# Nanobody design against a Pantoea GrlR family regulatory protein

Target, a GrlR family regulatory protein from Pantoea: MKDGLYVANFQSNNKGLGSGTVLVRNDAINGGDYAYYYQGRVLGAELRLRVKQYNRNALSIFGPLNDFHLILSINEHESNGYFLEGYVEEHPSFHLQVIAKKVSEIIV

Starting nanobody, numbered sequentially along its chain, as is the target: QVQLVESGGGVVQPGRSLRLSCAASGSTSDIVRMGWYRQAPGKQRELVASILVKKGKTNYADSVKGRFTISRDNSKNTMYLQMNSLKPEDTAVYYCYAFHVEEVGEFRYIFHDYWGQGTQVTVSS

Predicted starting complex, target first:
Amino acid sequence: MKDGLYVANFQSNNKGLGSGTVLVRNDAINGGDYAYYYQGRVLGAELRLRVKQYNRNALSIFGPLNDFHLILSINEHESNGYFLEGYVEEHPSFHLQVIAKKVSEIIV
Amino acid sequence: QVQLVESGGGVVQPGRSLRLSCAASGSTSDIVRMGWYRQAPGKQRELVASILVKKGKTNYADSVKGRFTISRDNSKNTMYLQMNSLKPEDTAVYYCYAFHVEEVGEFRYIFHDYWGQGTQVTVSS
């Protein structure tokens, strides 16, 4: 994935919707939303992302899951974004689709 | 607004082949991914095969790898599933699926899941 600041929009196969912000730098991914923070790395055409709840009172696309990993394939989408899709590693029947669009360059 | 119409289902003997077709119409330019799902009686609907519209990247369930091939004709907005070496375990209703992403503002999207009405595939003898 190209370095940058992204807004991500995502949907689960249970029709849950979410949105978050992520930074991508040197294949490292860090970000969060109102309920969860994310940390992971790009490995080739895949992303492995740890997702951990920090706000137990927030409504969540992931329901009762509070500390888990996403395995997401990375596909280019338009000139400034990505379509990602995959599953929760600990619950492979839980699937997720993501549109990520670059907002800005990162400040280093 | 996407409509999906399946065809090509039927009854066949084990070891034979069928080809399913799914014609998409309406707002098809915003489709990101298409696929075939199936549901046998008493089972959950499962992914069989999927294809990314732009790059043509495919994915298959382990149970159909090497036997089934998904493809797409962009000029006709039509997706195909070639099903070879059919087994009784492949008996199910097969559904066409499209994942549609509508951009409604800067960094704002509406996701739509579109489903066909299904076509029966029966492998029996």

Every structure and binding outcome described here was computed, and none was measured in an experiment.

## 1. K54Y, K55Y, V101P, F111L

Together, K54Y, K55Y, V101P and F111L seemed to hurt predicted binding badly, and the starting design remained the reference. In CDR2, Lys54 had only grazed the target's Glu78, while Lys55 formed a salt bridge with its Glu76. In CDR3, Val101 lay against target Ile99, and Phe111 covered target Asn9, Phe10, Gln11 and Ile99. The variant could not be placed reliably. Losing the charge at 55 or constraining the backbone with proline may have mattered, but neither was tested alone.

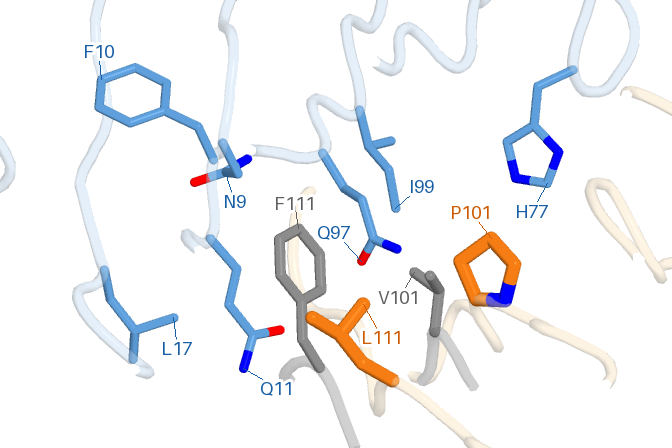
F111L and V101P near target Asn9, Phe10, Gln11 and Ile99, with old side chains in gray, new ones in orange and target residues in blue. The close-ups each come from a single predicted structure, whose polar contacts are dashed; a bond that most other predictions lack is treated as absent in the text.

## 2. L52E, K57S, Y109L, F111L

With L52E, K57S, Y109L and F111L, predicted binding was sharply diminished, and the edits were dropped. Leu52 in CDR2 had rested on target Asn75 and Phe83, and nearby Lys57 brushed Ser73 and Asn75. In CDR3, Tyr109 and Phe111 both leaned on target Asn9 and Ile99. No dependable complex emerged. A carboxylate beside Phe83 could be costly to bury, and shrinking both CDR3 rings could leave gaps.

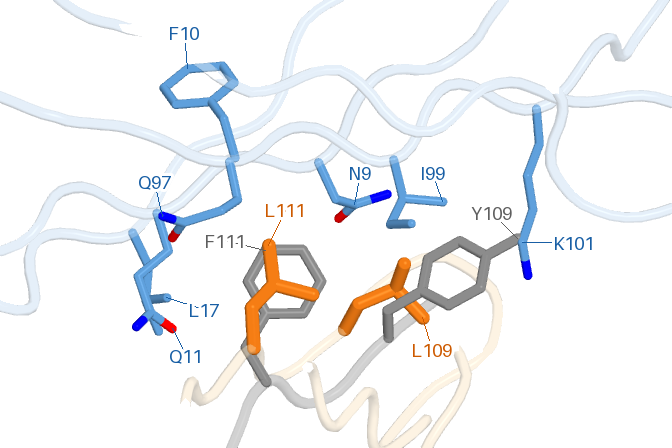
F111L and Y109L near target Asn9, Phe10, Gln11 and Ile99.

## 3. F107R

Taken alone, F107R was predicted to bind far less tightly than the reference and was set aside. Phe107 in CDR3 had nestled against target Val7, Lys101, Lys102 and Val103, with a backbone hydrogen bond to Asn9. The arginine variant had no trustworthy pose. Valines and the hydrocarbon stems of lysines suit an aromatic ring, whereas arginine would plausibly fit them less well and bring positive charge near the lysine tips.

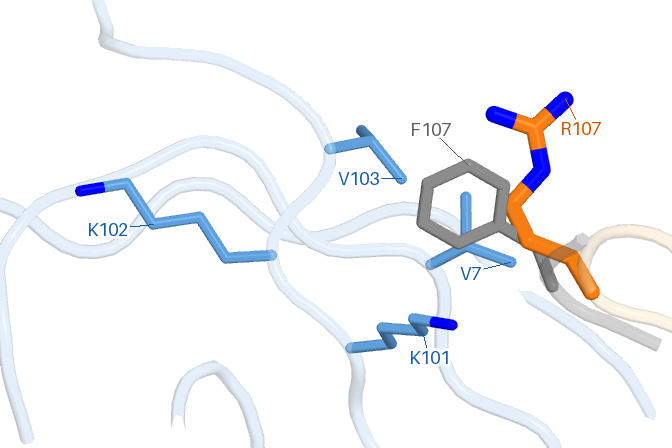
F107R beside target Val7, Lys101, Lys102 and Val103.

## 4. V32D, Y109W

V32D with Y109W likely disfavored complex formation strongly, so the reference stood. Val32 in CDR1 had made a nonpolar contact with target Phe83, and Tyr109 lay over target Asn9 and Ile99. The variant's position on the target was unresolved. Aspartate would give up water to sit against a ring, and tryptophan might crowd the space tyrosine filled. Either could account for the result.

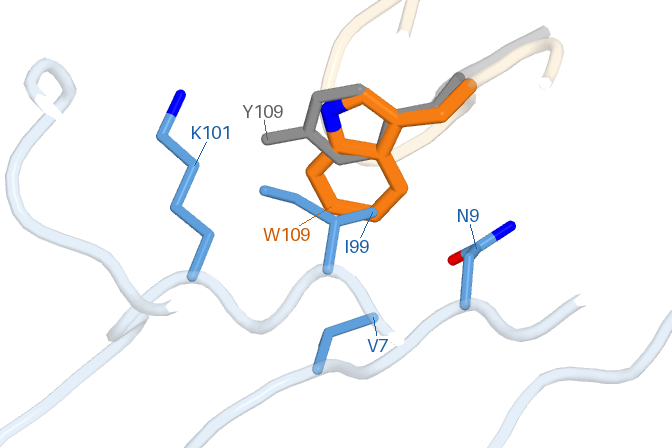
Y109W near target Val7, Asn9, Ile99 and Lys101.

## 5. F107W

In the F107W variant, predicted recognition of the target was much poorer, and Phe107 was kept. Tryptophan preserved the aromatic character that had faced target Val7, Lys101, Lys102 and Val103, yet no credible pose was found. Aromaticity alone therefore appeared insufficient, perhaps because the fused rings are too broad for this site.

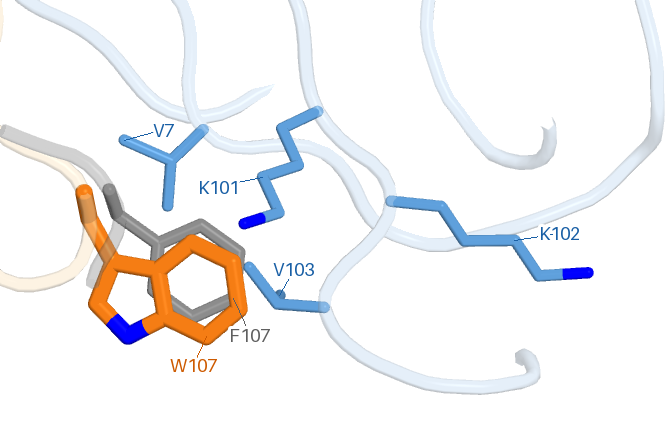
F107W beside target Val7, Lys101, Lys102 and Val103.

## 6. R33G, F99I, F107L, Y109N

The combination of R33G, F99I, F107L and Y109N seemed to do severe harm to predicted binding and was discarded. Arg33 in CDR1 had paired with target Glu85, and Phe99 in CDR3 had pressed on target Phe83 and Gln97. Phe107 and Tyr109 had covered the strand surface around target Val7, Asn9 and Ile99. Removing the charge and all these rings left no reliable complex, and the damage could not be assigned to one edit.

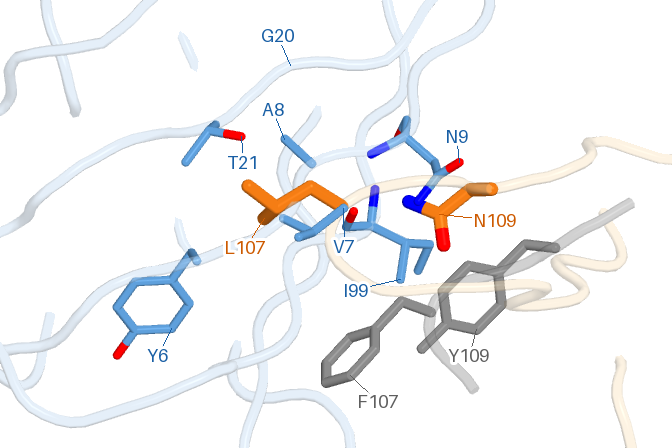
F107L and Y109N near target Val7, Asn9 and Ile99, with the variant laid onto the reference pose.

## 7. L52P, Y97T, F111Y, D113Y

For L52P, Y97T, F111Y and D113Y, modelled binding was greatly weakened, and none was retained. The binder's Asp113 had hydrogen-bonded to target Gln11 and formed a salt bridge with Lys15, while its Tyr97 only skimmed target Gln97. Leu52 and Phe111 had supplied packing around target Phe83 and Phe10, respectively. The variant could not be positioned with confidence. Possible causes included the lost charge pair, a proline distorting CDR2 and an added hydroxyl at 111.

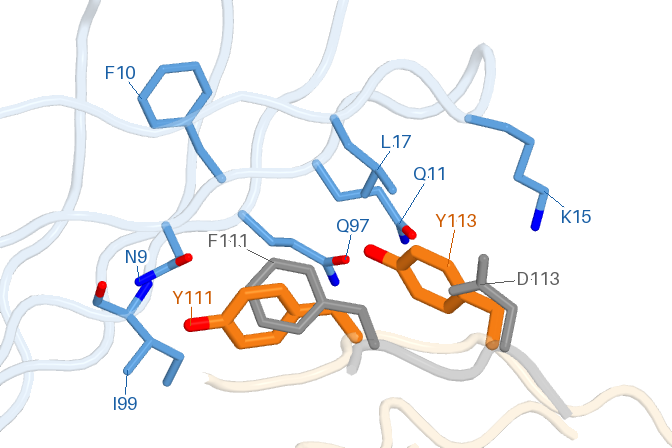
F111Y and D113Y near target Asn9, Phe10, Gln11 and Lys15, with the variant laid onto the reference pose.

## 8. F107N

By itself, F107N may well bind much less tightly than the reference, according to the prediction, and it was rejected. No settled pose was obtained. A short, polar amide probably cannot replace the phenyl ring's coverage of target Val7, Val103 and the lysine stems. Asparagine could in principle still make the backbone hydrogen bond to target Asn9, which suggested that the side chain itself mattered.

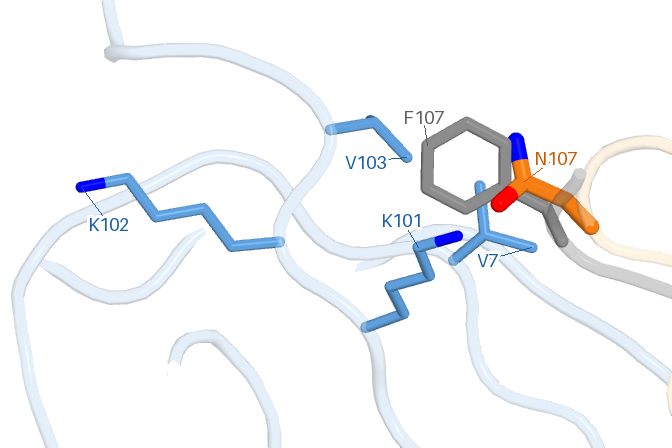
F107N beside target Val7, Lys101, Lys102 and Val103.

## 9. L52R, F107I

L52R and F107I together were predicted to work heavily against complex formation, leaving the reference unchanged. Arginine put a long, charged chain where Leu52 had met target Asn75 and Phe83. Isoleucine kept position 107 nonpolar but lacked the flat face that had lain on target Val7 and Val103. With both altered and no reliable pose, their effects could not be separated.

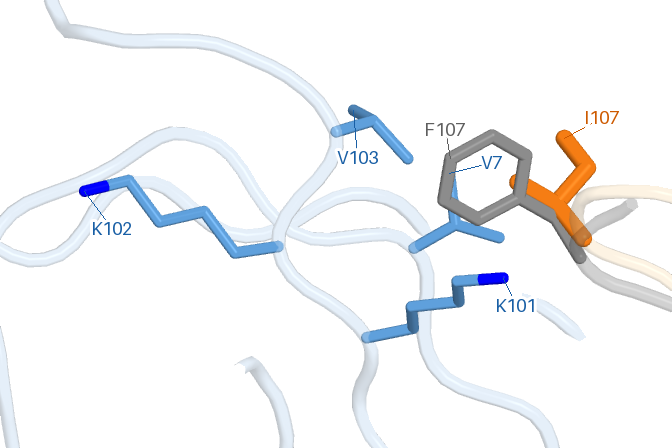
F107I beside target Val7, Lys101, Lys102 and Val103.

## 10. L52I, F111V

In the variant with L52I and F111V, computed recognition was far poorer, and both edits were abandoned. Each side chain stayed hydrophobic but now branched at the beta carbon, close to the backbone. No convincing complex formed in the model. Isoleucine may have fitted target Asn75 and Phe83 differently from leucine, or valine may have been too short to span target Asn9, Phe10 and Gln11.

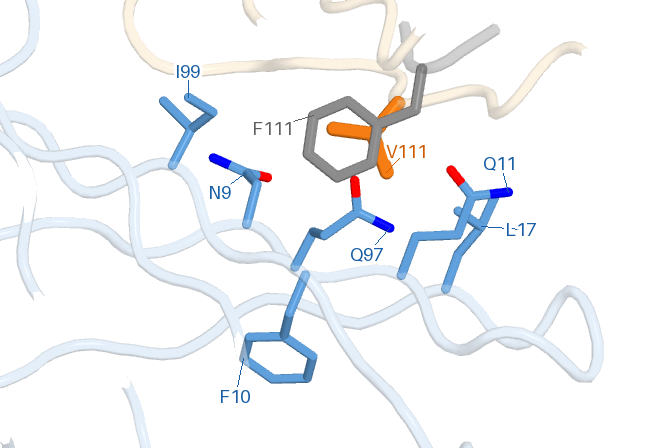
F111V near target Asn9, Phe10, Gln11 and Ile99.

## 11. K54Y, F99A, Y109W, F111N

The set K54Y, F99A, Y109W and F111N appeared very damaging to predicted binding and was not adopted. Lys54 had hardly engaged the target, but the CDR3 residues had all packed against its strands. Alanine removed the ring facing target Phe83 and Gln97, tryptophan added bulk by Ile99, and asparagine put a polar group by Phe10. The pose was indeterminate, and so much CDR3 disruption could have masked any effect at 54.

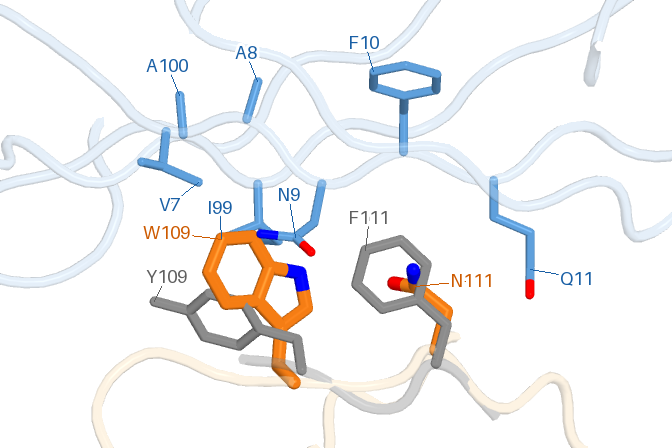
Y109W and F111N near target Asn9, Phe10, Gln11 and Ile99, with the variant laid onto the reference pose.

## 12. K54Y, F111L

With K54Y and F111L, predicted binding was greatly enhanced, and this variant became the reference. Where Lys54 had only grazed target Glu78, Tyr54 lay along Glu76, His77 and Glu78, at the end of a strand and the start of a loop. Leu111 kept the contacts with target Asn9, Phe10 and Gln11 but gave up Ile99.

Elsewhere, the binder's Val32 gained packing on target His77, and its Arg33 and Tyr97 hydrogen-bonded to target Gln97. Its Glu103 lost a salt bridge to target Lys101, and Tyr109 came off target Ile99. The broader CDR2 contact was a plausible source of the gain, although neither edit was isolated. Both had also appeared in variant 1, which implicated K55Y, V101P or their combination in that result.

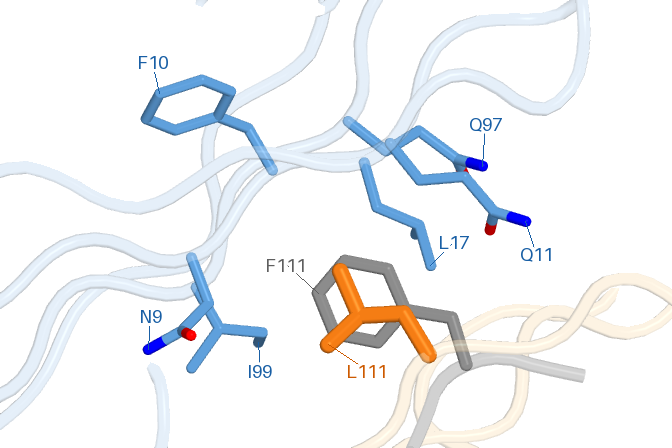
F111L near target Asn9, Phe10, Gln11 and Ile99.

## 13. V32T

On its own, V32T was expected to bind far less tightly than the new reference, so valine stayed. Val32 had sat among target His77, Phe83 and Ile99, and the threonine variant could not be placed reliably. Threonine has nearly the same shape, with a hydroxyl replacing a methyl group. This pointed to a need for nonpolar character, perhaps because the hydroxyl would be buried without a partner.

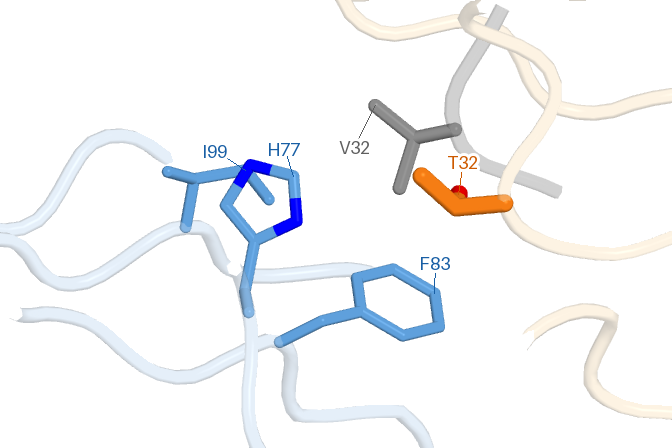
V32T among target His77, Phe83 and Ile99.

## 14. R33G

R33G likely disfavored complex formation by a wide margin and was not carried forward. Arg33 had packed against target Phe83 and Glu85, formed a salt bridge with Glu85 and donated a hydrogen bond to Gln97. Glycine can supply none of these side-chain interactions, and no dependable pose remained. This single edit supported the value of a long, positively charged residue here, though added backbone flexibility could also have contributed.

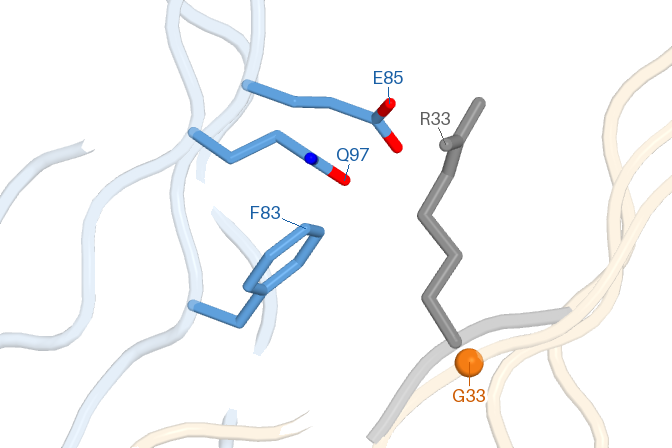
R33G near target Phe83, Glu85 and Gln97, with the variant laid onto the reference pose.

## 15. V32L, R33Y, F107T, Y109W

In the variant carrying V32L, R33Y, F107T and Y109W, predicted recognition was much worse, and the reference held. Leucine enlarged the residue among target His77, Phe83 and Ile99, and tyrosine removed the charge facing Glu85. In CDR3, threonine replaced the ring on target Lys101 and Val103, and tryptophan replaced the one on Asn9 and Lys101. The complex was again unresolved. Every variant containing Y109W had fared badly, but always alongside other suspect edits.

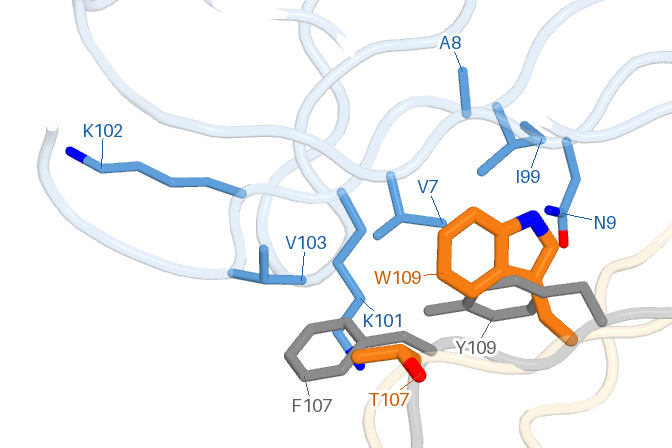
Y109W and F107T near target Val7, Asn9, Lys101 and Val103.

## 16. H112T

The H112T change seemed to help predicted binding, and it was carried into the reference. Histidine and threonine at this CDR3 position both made only glancing contact with target Gln11, so the contacts did not explain the gain. Threonine's preference for an extended backbone might have steadied the segment beside Leu111, but that was conjecture.

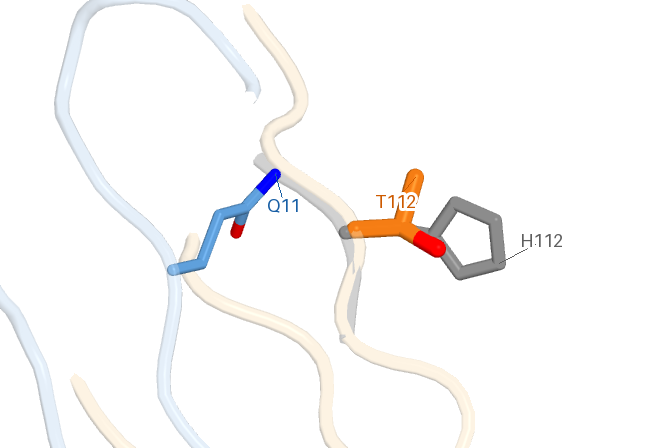
H112T beside target Gln11.

## 17. R33K, V101A, F107Y, R108Q

With R33K, V101A, F107Y and R108Q, modelled binding was enhanced, and the variant became the reference. Lys33 preserved the salt bridge to target Glu85, the hydrogen bond to Gln97 and the packing on Phe83, though it no longer packed on Glu85. Ala101 still reached target Ile99. Tyr107 covered target Val7, Lys101 and Val103 as phenylalanine had, and restored the backbone hydrogen bond to Asn9. Gln108 brushed target Asn9, where arginine had made no lasting contact.

The binder's Tyr109 also gained a backbone hydrogen bond to target Asn9 and packing on Ile99, while Phe99 traded target Gln11 for Ile99. CDR3 may thus have settled more closely along the strands, although no single edit could be credited. The result suggested that position 107 accepts a six-membered aromatic ring with or without a hydroxyl.

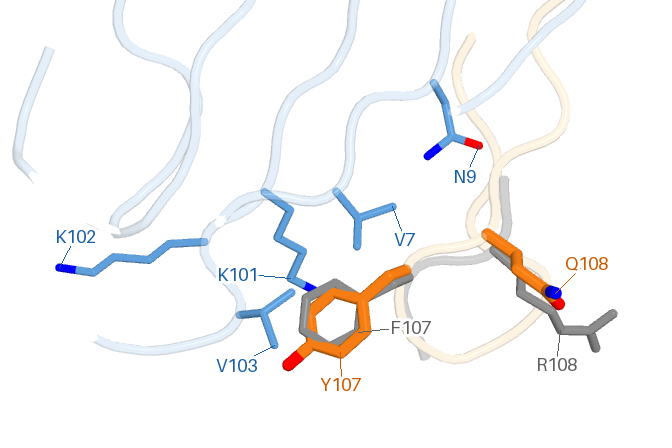
F107Y and R108Q near target Val7, Asn9, Lys101 and Val103.

## 18. Y54K, F99L, Q108G, L111F

Taken together, Y54K, F99L, Q108G and L111F were predicted to bind far less tightly than the reference and were dropped. Lys54 formed a salt bridge with target Glu78 but surrendered tyrosine's packing along Glu76, His77 and Glu78 and its hydrogen bond to the Glu78 backbone. Leu99 kept target Phe83 and Gln97 but lost Ile99, and Gly108 still only brushed Asn9.

Phe111 kept target Phe10 and Gln11 and reached Gln97, Val98 and Ile99, but lost Asn9 and the backbone hydrogen bond to Gln11. In CDR1, Val32 came away from target His77 and Ile99, and Lys33 from Phe83. The new salt bridge apparently could not offset this loosening. The outcome agreed with variant 12, whose edits were reversed here, although the other two edits may have contributed.

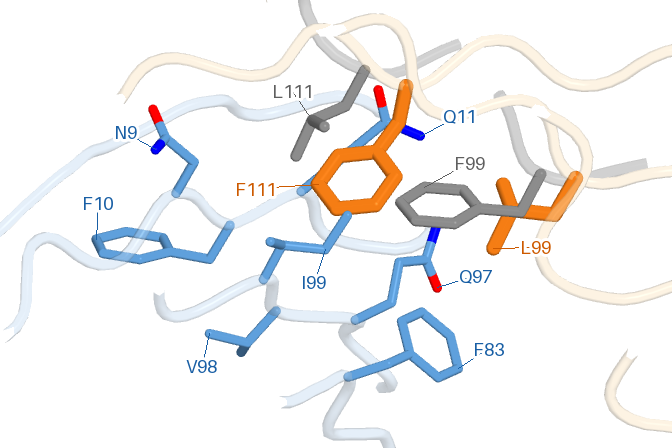
L111F and F99L near target Phe10, Gln11, Phe83, Gln97 and Ile99.

## The final design and what the target wants

Variant 17 was the best design, with a confidently modelled interface and far better predicted binding than the start. It carried R33K, K54Y, V101A, F107Y, R108Q, F111L and H112T.

Final sequence: QVQLVESGGGVVQPGRSLRLSCAASGSTSDIVKMGWYRQAPGKQRELVASILVYKGKTNYADSVKGRFTISRDNSKNTMYLQMNSLKPEDTAVYYCYAFHAEEVGEYQYILTDYWGQGTQVTVSS

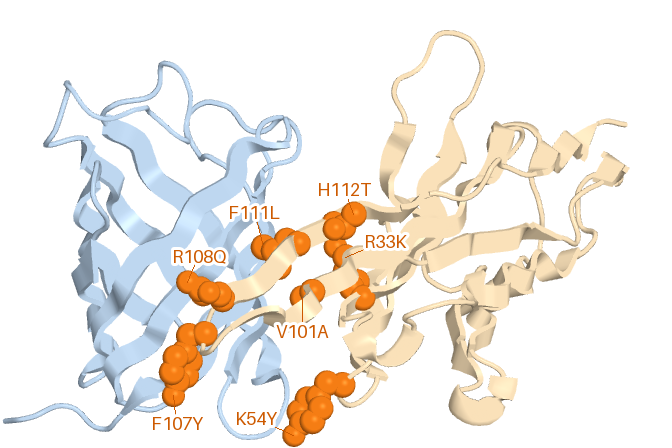
The final complex, with the target in pale blue, the binder in pale orange and the side chains that differ from the start as orange spheres.

The predictions favored close nonpolar packing across the target's strands. Around target Phe83 and Ile99, that meant the binder's Val32, Leu52 and Phe99, with a small residue at 101. They favored phenylalanine or tyrosine at 107 against target Val7, Lys101 and Val103, tyrosine at 109, and leucine at 111, with the backbone of these three residues hydrogen-bonding to target Asn9 or Gln11. Leu111 was favored together with Tyr54, which covered target Glu76 to Glu78. Threonine was preferred to histidine at 112 for unclear reasons.

Polar partners completed the modelled interface: lysine or arginine at 33 for target Glu85 and Gln97, Lys55 for Glu76, Glu103 for Lys101, Lys57 for Asn75, and Tyr97 for Gln97.

The clearest things to avoid, each shown by a single edit, were threonine at 32, glycine at 33, and arginine, asparagine or tryptophan at 107. On weaker evidence from combined edits, the predictions also discouraged replacing Leu52, Lys55, Phe99 or Tyr109, or putting proline at 101.